User: The target is a molecular chaperone from Gammaproteobacteria: MQPTDQLVSKVPSHIVASARPANAANGGRLADFNVAVWLHLPGVADLPVTLLLNYRDGERSREVVIDHGTVNKQSRILLSGVARLPFSLRIEDAQIKLRAAVPLSRVIAEEVFMQAVEQQAGAARPVATSL

The starting minibinder is: EREFSFYFSKGGKEFRFDSSIPSKEVSEFLEKIKKGYIKYGGENWDELKEIFLEFLEEQREYLEELRRR

The two are predicted to dock like this:
């Protein structure tokens, strides 16, 4: 059975477009995103949850885990991490989702932060000086 | 114009910043925020959100100051 994943937020297309993918060792590409979400789950406490990023790469649906955590006694949780997305064609329909072992009825995203991660340059000041 | 941007949504309102804030500093700060949240059982929820917002605003202002030189 498909888990009852709850949509937290879509990843805006301009955030995906701001990514600078790197070549992966296996011939594909990688794009990294910092994600942080402050969530409220009314009536829920002490429940383990997993934060996921779902996306499409051409015809393939893929998902990556961003973070794990436990909803606190005030029905709130902060989840954050770097989502590392392997892809061959392009990243489409990217969405942040929340998963638990029991059905989730309501997830409120109080604050959402997303940012494409700069690829590690290997030099202290790599950009723009090569003109 | 180039777009280095991040997406931030607060209280159902969306903010879009056209900023080149280095992602490493953001990641390190988020790690500290998360550790503090876990350590205190989430009792500092609103304070941590405000601290993160202040951090983002300070980074944006600093980078804009550098561009004016």
């Amino acid at each position: 059975m498909q888990p009852t994943d709850q949509l937290v937020s879509k990843v805006p297309s301009h955030i995906v477009a701001s990514a600078r993918p790197a070549n992966a060792a296996n011939g594909g590409r990688l794009a990294d995103f910092n994600v942080a979400v402050w969530l409220h789950l009314p009536g829920v406490a002490d429940l383990p949850v997993t934060l996921l990023l779902n996306y499409r790469d051409g015809e393939r649906s893929r998902e990556v885990v961003i973070d794990h955590g436990t909803v606190n006694k005030q029905s709130r949780i902060l989840l954050s991490g770097v989502a590392r997305l392997p892809f061959s064609l392009r990243i489409e329909d990217a969405q942040i989702k929340l998963r638990a072992a029991v059905p989730l009825s309501r997830v409120i995203a109080e604050e959402v932060f997303m940012q494409a991660v700069e690829q590690q340059a290997g030099a202290a000041r790599p950009v723009a000086t090569s003109l | 114009e180039r777009e280095f941007s991040f997406y931030f949504s607060k209280g159902g309102k969306e903010f879009r910043f056209d900023s080149s804030i280095p992602s490493k500093e953001v990641s390190e700060f988020l790690e500290k925020i998360k550790k503090g949240y876990i350590k205190y059982g989430g009792e500092n929820w609103d304070e941590l959100k405000e601290i993160f917002l202040e951090f983002l605003e300070e980074q944006r202002e600093y980078l804009e100051e550098l561009r004016r030189r």

Every structure and binding outcome here is predicted, not measured.

Binder Lys49 touches target Trp38 and Glu111 and forms a salt bridge with Glu110. Is the design predicted to bind worse after p.Lys49Val?

Advisor: No, it should bind about the same, so the start remains the working design. Valine still touches Trp38 and Glu111. The salt bridge goes, but one between binder Lys10 and target Glu111 may compensate.

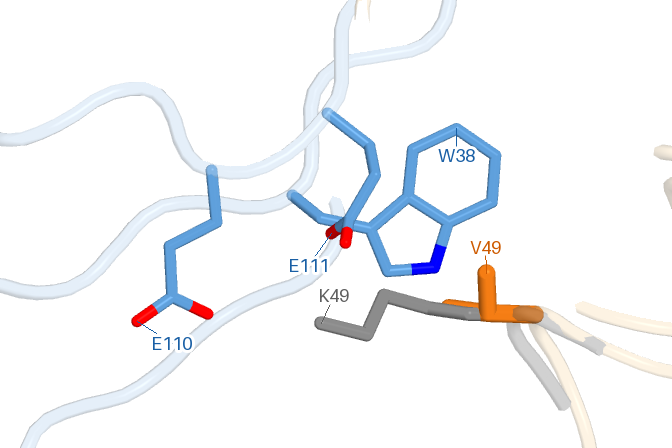
The p.Lys49Val edit beside target Trp38, Glu110 and Glu111, with the old side chain gray, the new orange and the target blue. The close-ups each come from a single predicted structure, whose polar contacts are dashed; the discussion ignores those that don't recur across predictions.

User: Binder Val26 and Leu56 touch target Phe113, while binder Tyr37 hydrogen-bonds to target Asn72 and Arg76 and rests against Ile77 and Leu78. Can I order p.Val26Thr, p.Tyr37Gln and p.Leu56Ala together without expecting to lose binding?

Advisor: No, predicted binding drops. The mutant cannot be placed reliably on the target. Losing hydrophobic surface is a plausible cause, though no single edit can be blamed.

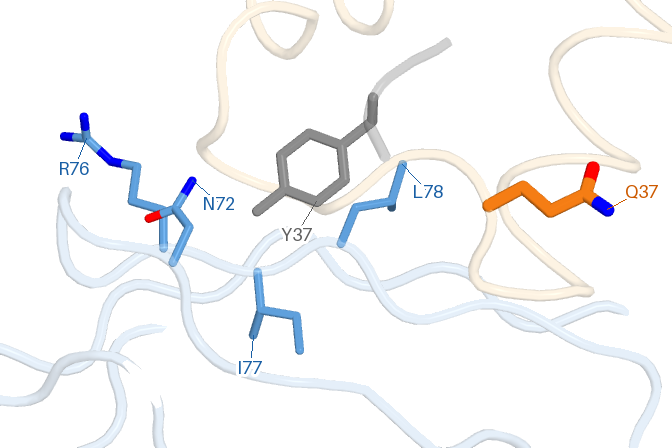
The p.Tyr37Gln edit, overlaid on the earlier pose, near target Asn72, Arg76, Ile77 and Leu78.

User: Binder Ser23 touches target Val117 and hydrogen-bonds with Asn34 and the Glu118 backbone. Does p.Ser23Leu improve predicted affinity?

Advisor: No, predicted affinity drops, and the binding geometry is uncertain. Leucine lacks serine's hydroxyl and may be too bulky here.

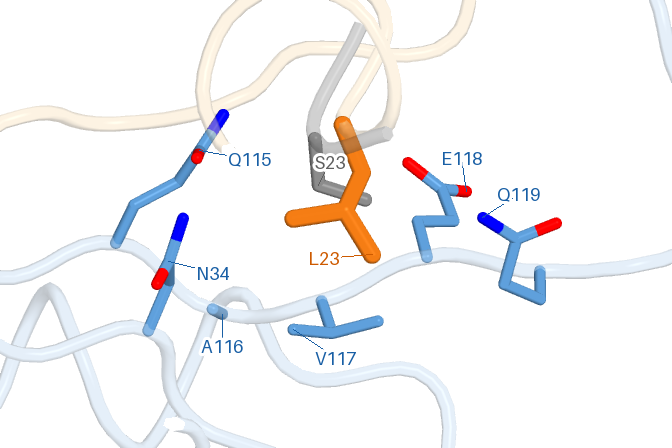
The p.Ser23Leu edit beside target Asn34, Val117 and Glu118.

User: Binder Phe52, on the second helix, lies against target Trp38 and Phe113. Is p.Phe52Ile something I'd regret ordering?

Advisor: Probably; modelled binding gets worse. No dependable complex emerges. A branched aliphatic chain presumably fits these aromatic partners less well than a flat ring.

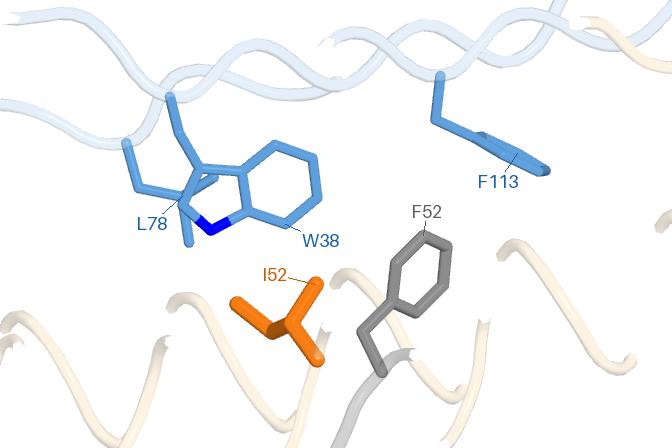
The p.Phe52Ile edit among target Trp38, Leu78 and Phe113.

User: Binder Arg16 touches target His14, and binder Lys34 pairs with target Asp67 and the Ser80 backbone. Do p.Arg16Leu and p.Lys34Leu, combined with p.Phe52Leu, weaken the modelled interaction?

Advisor: Yes, they weaken the modelled interaction, leaving the binder's placement unclear. Removing the Asp67 salt bridge or the ring at binder position 52 could each contribute.

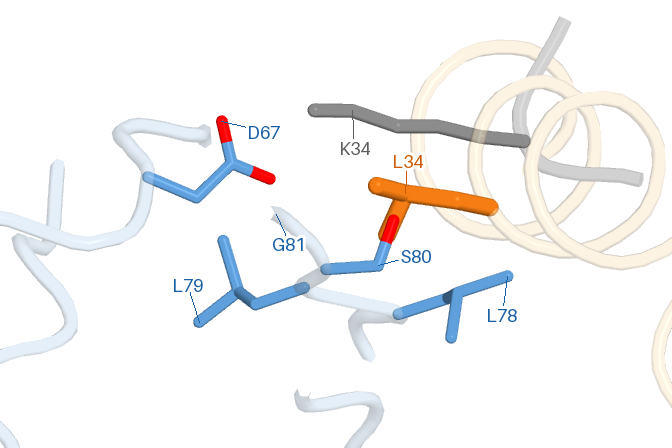
The p.Lys34Leu edit, overlaid on the earlier pose, near target Asp67 and Ser80.

User: Binder Trp45, on the second helix, contacts target Trp38, Leu39 and Arg76 through Leu78, and hydrogen-bonds to Glu110. Does p.Trp45Tyr impair predicted binding?

Advisor: No, it greatly improves predicted binding, and this mutant becomes the working design. Tyrosine keeps most of that packing and the Glu110 bond, and adds a hydrogen bond to the Leu39 backbone. Binder Phe4 also engages target Gln115 and Ala116, although binder Lys34 and Tyr37 lose bonds to the target backbone. A smaller ring tipped with a hydroxyl probably suits this partly polar site.

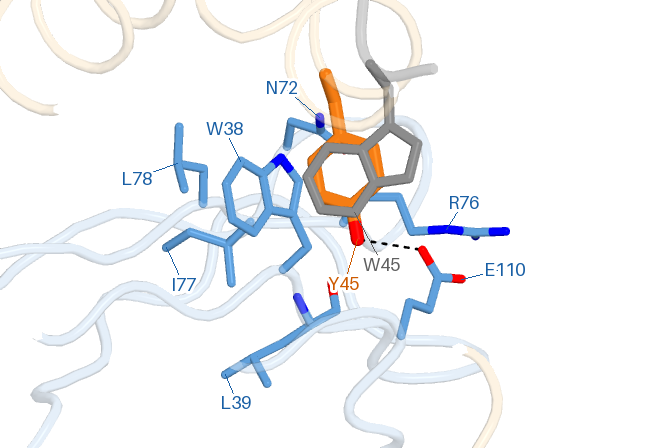
The p.Trp45Tyr edit among target Trp38, Leu39, Arg76, Ile77 and Glu110.

User: Binder Phe4 now lies against target Arg20 and Gln115 through Glu118, its backbone bonding to Gln115. Is p.Phe4Tyr expected to bind worse than the working design?

Advisor: Yes, it is expected to bind worse. Tyrosine keeps only Glu118, with a new hydrogen bond. Satisfying the hydroxyl may pull the ring out of its broader seat.

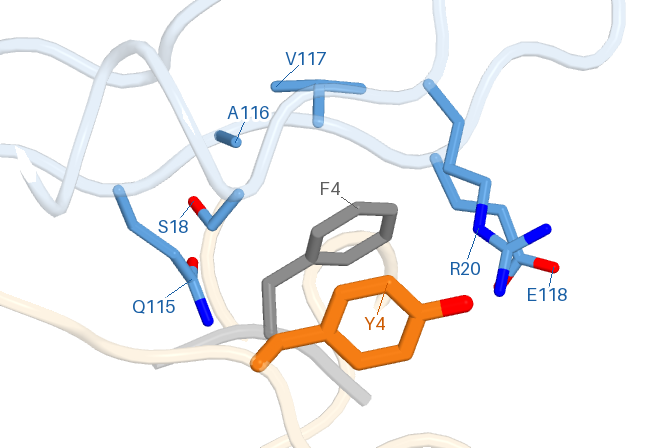
The p.Phe4Tyr edit near target Arg20, Gln115 and Glu118.

User: Binder Lys10, on the first strand, forms a salt bridge with target Glu111. Can I order p.Lys10Gln without expecting weaker binding?

Advisor: No, binding is predicted to drop. Glutamine hydrogen-bonds to Glu111 but offers no charge pairing. Binder Arg2 and Phe4 also lose contacts, which may add to the cost.

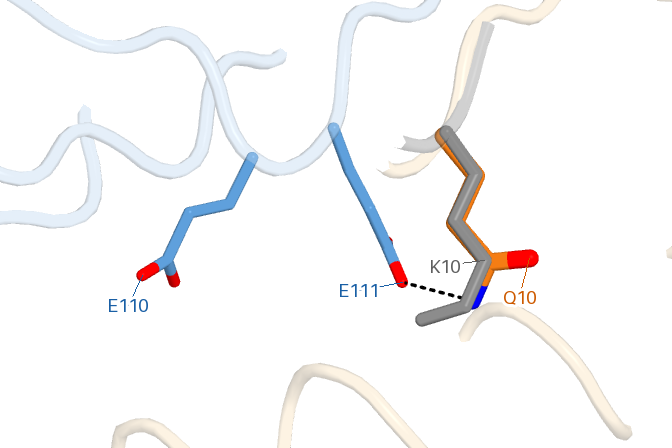
The p.Lys10Gln edit beside target Glu110 and Glu111.

User: Binder Phe8 touches target Glu111, binder Phe52 meets target Trp38 and Phe113, and binder Leu53 has no consistent partner. Do p.Phe8Trp, p.Phe52Met and p.Leu53Val together raise computed affinity?

Advisor: No, computed affinity falls. Tryptophan hydrogen-bonds to Glu111, methionine keeps the aromatic partners, and valine grazes Glu111. However, binder Lys10 loses its salt bridge and Phe4 loosens, possibly explaining the decline.

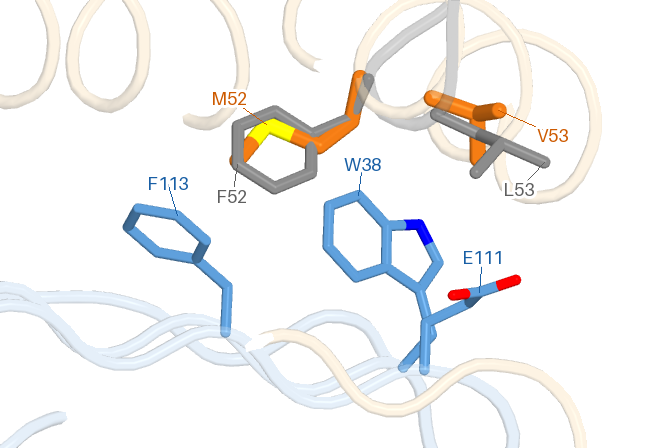
The p.Phe52Met and p.Leu53Val edits near target Trp38, Glu111 and Phe113.

User: Binder Tyr7 covers target Pro12, Ile15, Val112 and Met114, pairing backbones with Met114. Binder Glu1 grazes target Glu118, and binder Leu48 brushes target Trp38 and Leu78. Would I regret ordering p.Glu1Tyr, p.Tyr7Leu and p.Leu48Phe together?

Advisor: Probably; predicted binding gets much worse. In the binder, Tyr1 finds no lasting partner, Phe48 stays peripheral, and Leu7 only skims the target, without the backbone bond. Phe4 loosens too. Disrupted strand pairing seems likely to matter, though p.Tyr7Leu is not tested alone.

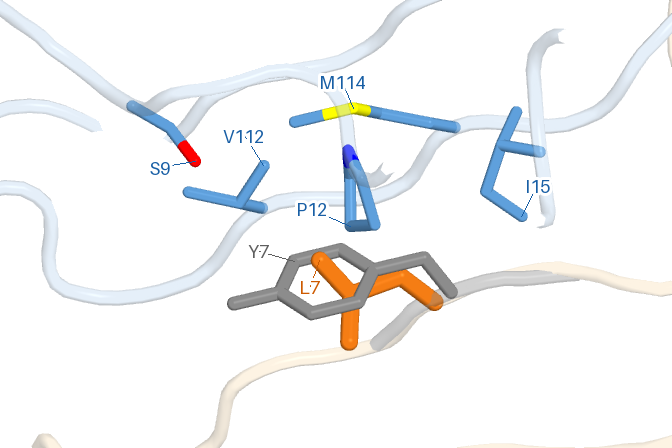
The p.Tyr7Leu edit among target Pro12, Ile15, Val112 and Met114.

User: Near Tyr7, binder Ser9 pairs backbones with target Val112, while binder Arg16 now only grazes target His14. Do p.Tyr7Ile, p.Ser9Lys and p.Arg16Leu weaken the predicted interaction?

Advisor: Yes, the predicted interaction weakens. Lysine preserves the Val112 pairing, and leucine brushes target Ile15. Isoleucine retains much of tyrosine's packing but loses the Met114 backbone bond, and binder Phe4 again sheds contacts. Either loss could contribute.

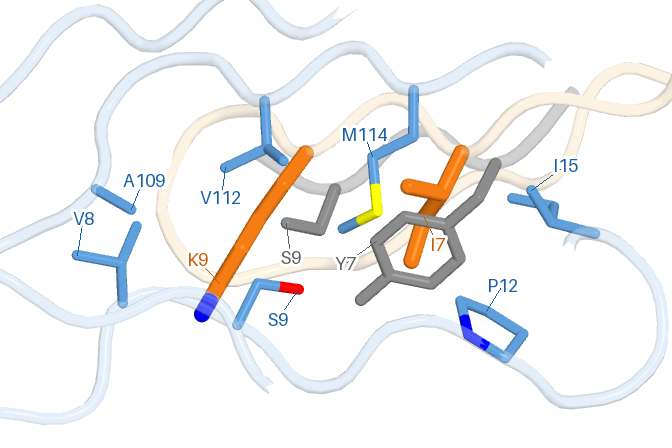
The p.Tyr7Ile and p.Ser9Lys edits near target Pro12, Ile15, Val112 and Met114.

User: Binder Arg2 touches target Arg20 and bonds through its backbone to Glu118. Binder Ser5 skims target Ile15, Ser18, Gln115 and Ala116, and binder Lys10 pairs with target Glu111. Do p.Arg2Lys, p.Ser5Pro and p.Lys10Gln impair modelled binding?

Advisor: No, modelled binding improves, and all three join the working design. Lysine touches Glu118 and remains near the like-charged Arg20, proline settles against Ser18, and glutamine hydrogen-bonds to Glu111. The binder's Tyr45 backbone gains a bond to target Trp38. Since p.Lys10Gln alone is unfavorable, the loop edits probably supply the gain, perhaps through proline's rigidity.

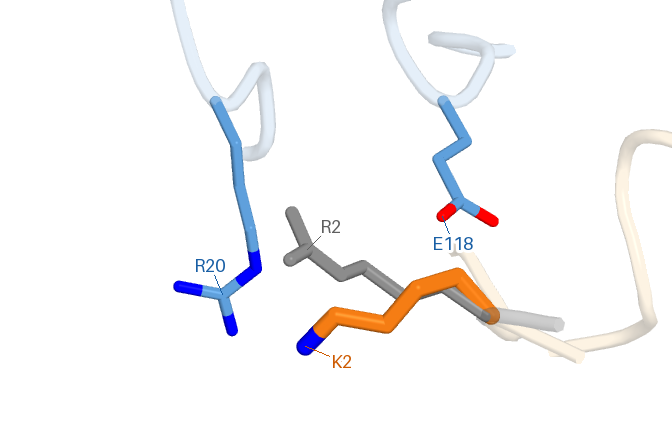
The p.Arg2Lys edit beside target Arg20 and Glu118.

User: Binder Phe4 sits against target Arg20 and Gln115 through Glu118, binder Gly12 grazes target Ala109, and binder Tyr37 touches target Ile77 and bonds to the Leu78 backbone. Do p.Phe4Asp, p.Gly12Ser and p.Tyr37Phe make a worse predicted binder?

Advisor: Yes, predicted binding is far worse, and the binder shifts. Aspartate merely brushes target His14 and Ile15, serine has no stable partner, and phenylalanine keeps the packing without the hydrogen bond. Binder Lys2 and Pro5 also disengage, suggesting that the loop has lost its anchor, though the edits' effects cannot be separated.

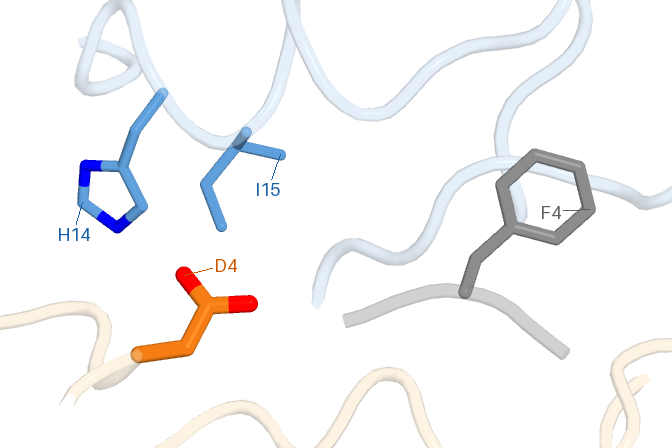
The p.Phe4Asp edit near target His14 and Ile15, with the old binder overlaid on the new pose.

User: Binder Tyr7 covers the target patch around Met114, while binder Tyr45 and Phe52 both meet target Trp38. Can I order p.Tyr7Lys, p.Tyr45Phe and p.Phe52Arg and expect binding to hold?

Advisor: No, predicted binding falls sharply, with no trustworthy arrangement of the complex. Putting charges against hydrophobic patches and removing the Tyr45 hydroxyl are all plausible causes.

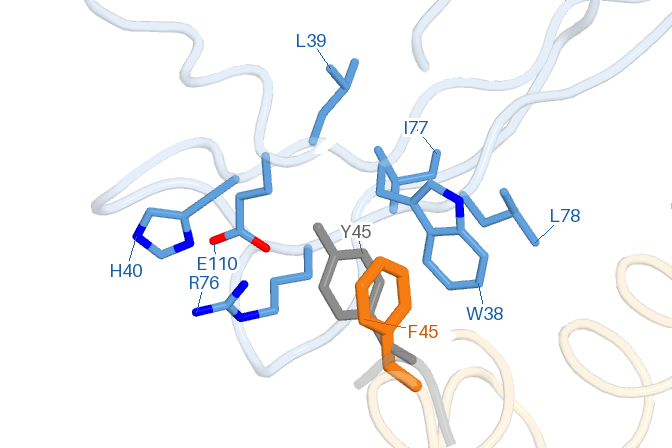
The p.Tyr45Phe edit among target Trp38, Leu39, Arg76 and Glu110.

User: Binder Lys35, on the first helix, makes no regular target contact. Does p.Lys35Asn improve computed affinity?

Advisor: No, computed affinity is steady, and the working design keeps lysine. Asparagine also stays clear of the target, which probably explains the tolerance.

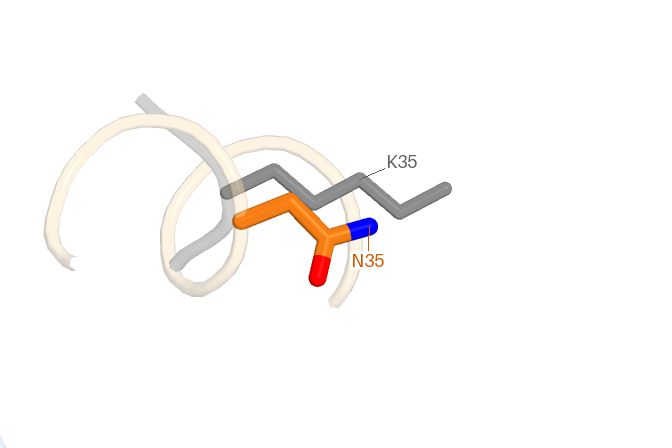
The p.Lys35Asn edit, with no target residue close enough to draw.

User: Binder Arg16, in a loop, lightly touches target His14. Would I regret ordering p.Arg16Ser?

Advisor: Not really; predicted binding is essentially unchanged, though the edit is not kept. Serine gives up the His14 contact, which apparently contributes little.

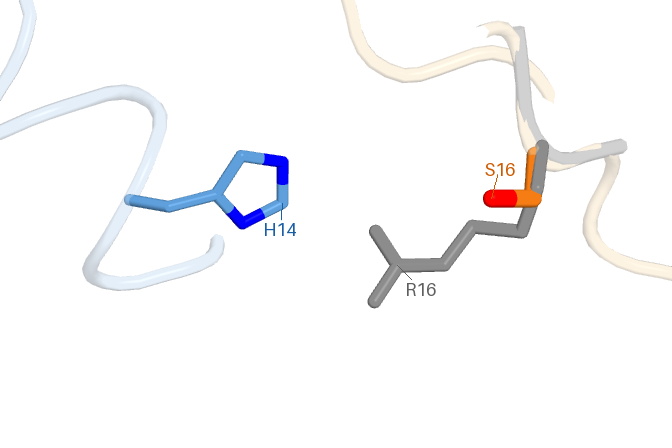
The p.Arg16Ser edit near target His14.

User: Binder Ile33 grazes target Trp38 and Leu78, binder Lys49 pairs with target Glu110, and binder Phe52 spans target Trp38 and Phe113. Do p.Ile33Asn, p.Lys49Arg and p.Phe52Leu weaken the modelled interaction?

Advisor: Yes, the modelled interaction weakens greatly. Asparagine and arginine leave Trp38, the salt bridge moves to target Glu111, and leucine misses Phe113. Binder Tyr45 also loses its bonds to target Trp38 and Leu39. Together, the edits appear to unsettle the cluster around Trp38.

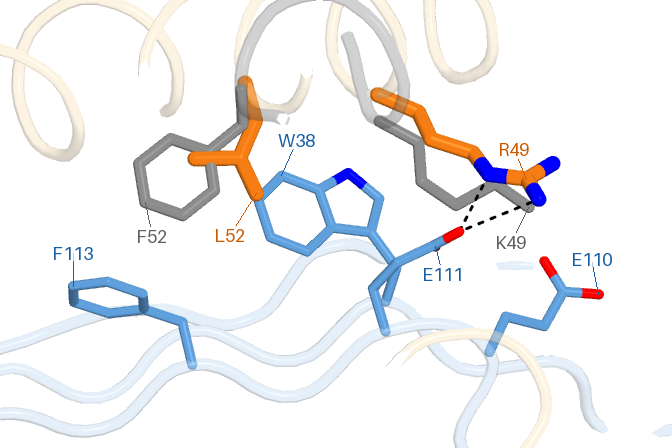
The p.Lys49Arg and p.Phe52Leu edits near target Trp38, Glu110, Glu111 and Phe113.

User: Binder Lys2 touches target Glu118, binder Gln10 hydrogen-bonds to target Glu111, and binder Tyr40 has no persistent partner. Do p.Lys2Arg, p.Gln10Lys and p.Tyr40Lys impair predicted binding?

Advisor: No; predicted binding is left intact, and the working design stands. The backbone bond to Glu118 and the Glu111 salt bridge return, while Lys40 stays off the interface. This hints that binder Pro5 underlies the earlier gain, although the accompanying p.Tyr40Lys prevents a clean test.

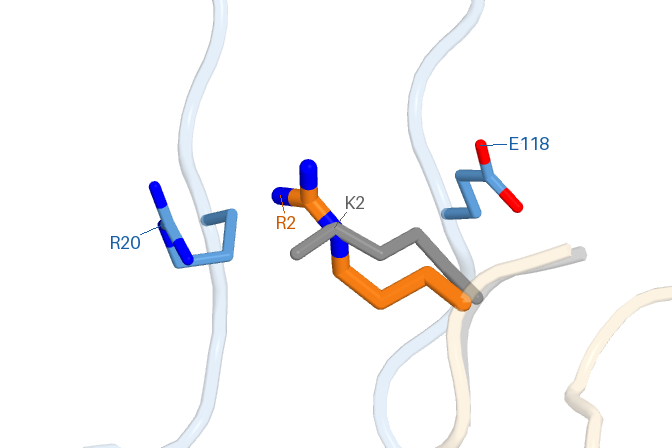
The p.Lys2Arg edit beside target Arg20 and Glu118.

User: Which design comes out best overall?

Advisor: The working design with p.Arg2Lys, p.Ser5Pro, p.Lys10Gln and p.Trp45Tyr, which has a confidently modelled interface and is predicted to bind far better than the start: EKEFPFYFSQGGKEFRFDSSIPSKEVSEFLEKIKKGYIKYGGENYDELKEIFLEFLEEQREYLEELRRR

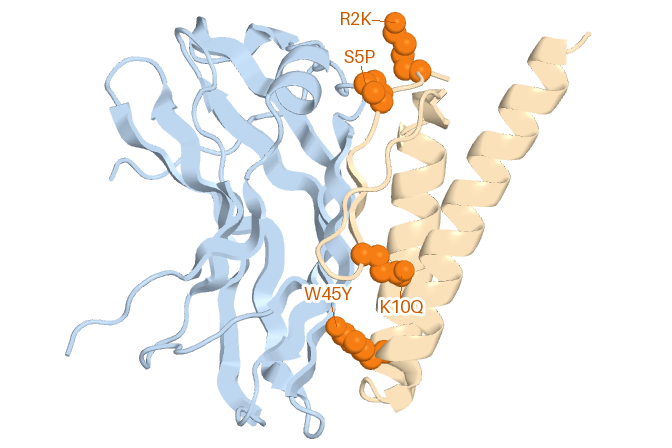
The final complex, target pale blue and binder pale orange, with side chains that differ from the start as orange spheres.

User: What does this target want from a binder?

Advisor: The predictions favor a binder strand whose backbone, at Tyr7, Ser9 and the adjoining Gly11, pairs with target Met114, Val112 and Glu110. In the preceding loop, they favor phenylalanine at binder position 4 and probably proline at 5. Binder position 10 offers target Glu111 a salt bridge or hydrogen bond, with lysine preferred when compared directly.

On the binder's helices, they favor tyrosine at 45 for combined packing and hydrogen bonding, phenylalanine at 52 against target Trp38 and Phe113, and small, polar serine at 23. Binder positions 16, 35 and 49 tolerate serine, asparagine and valine, respectively.

They argue against hydrophobic bulk at binder position 23, an added hydroxyl at 4, and losing the ring at 52. Replacing binder Tyr7, Lys34 or Tyr37 also looks risky, though that evidence comes only from combined edits.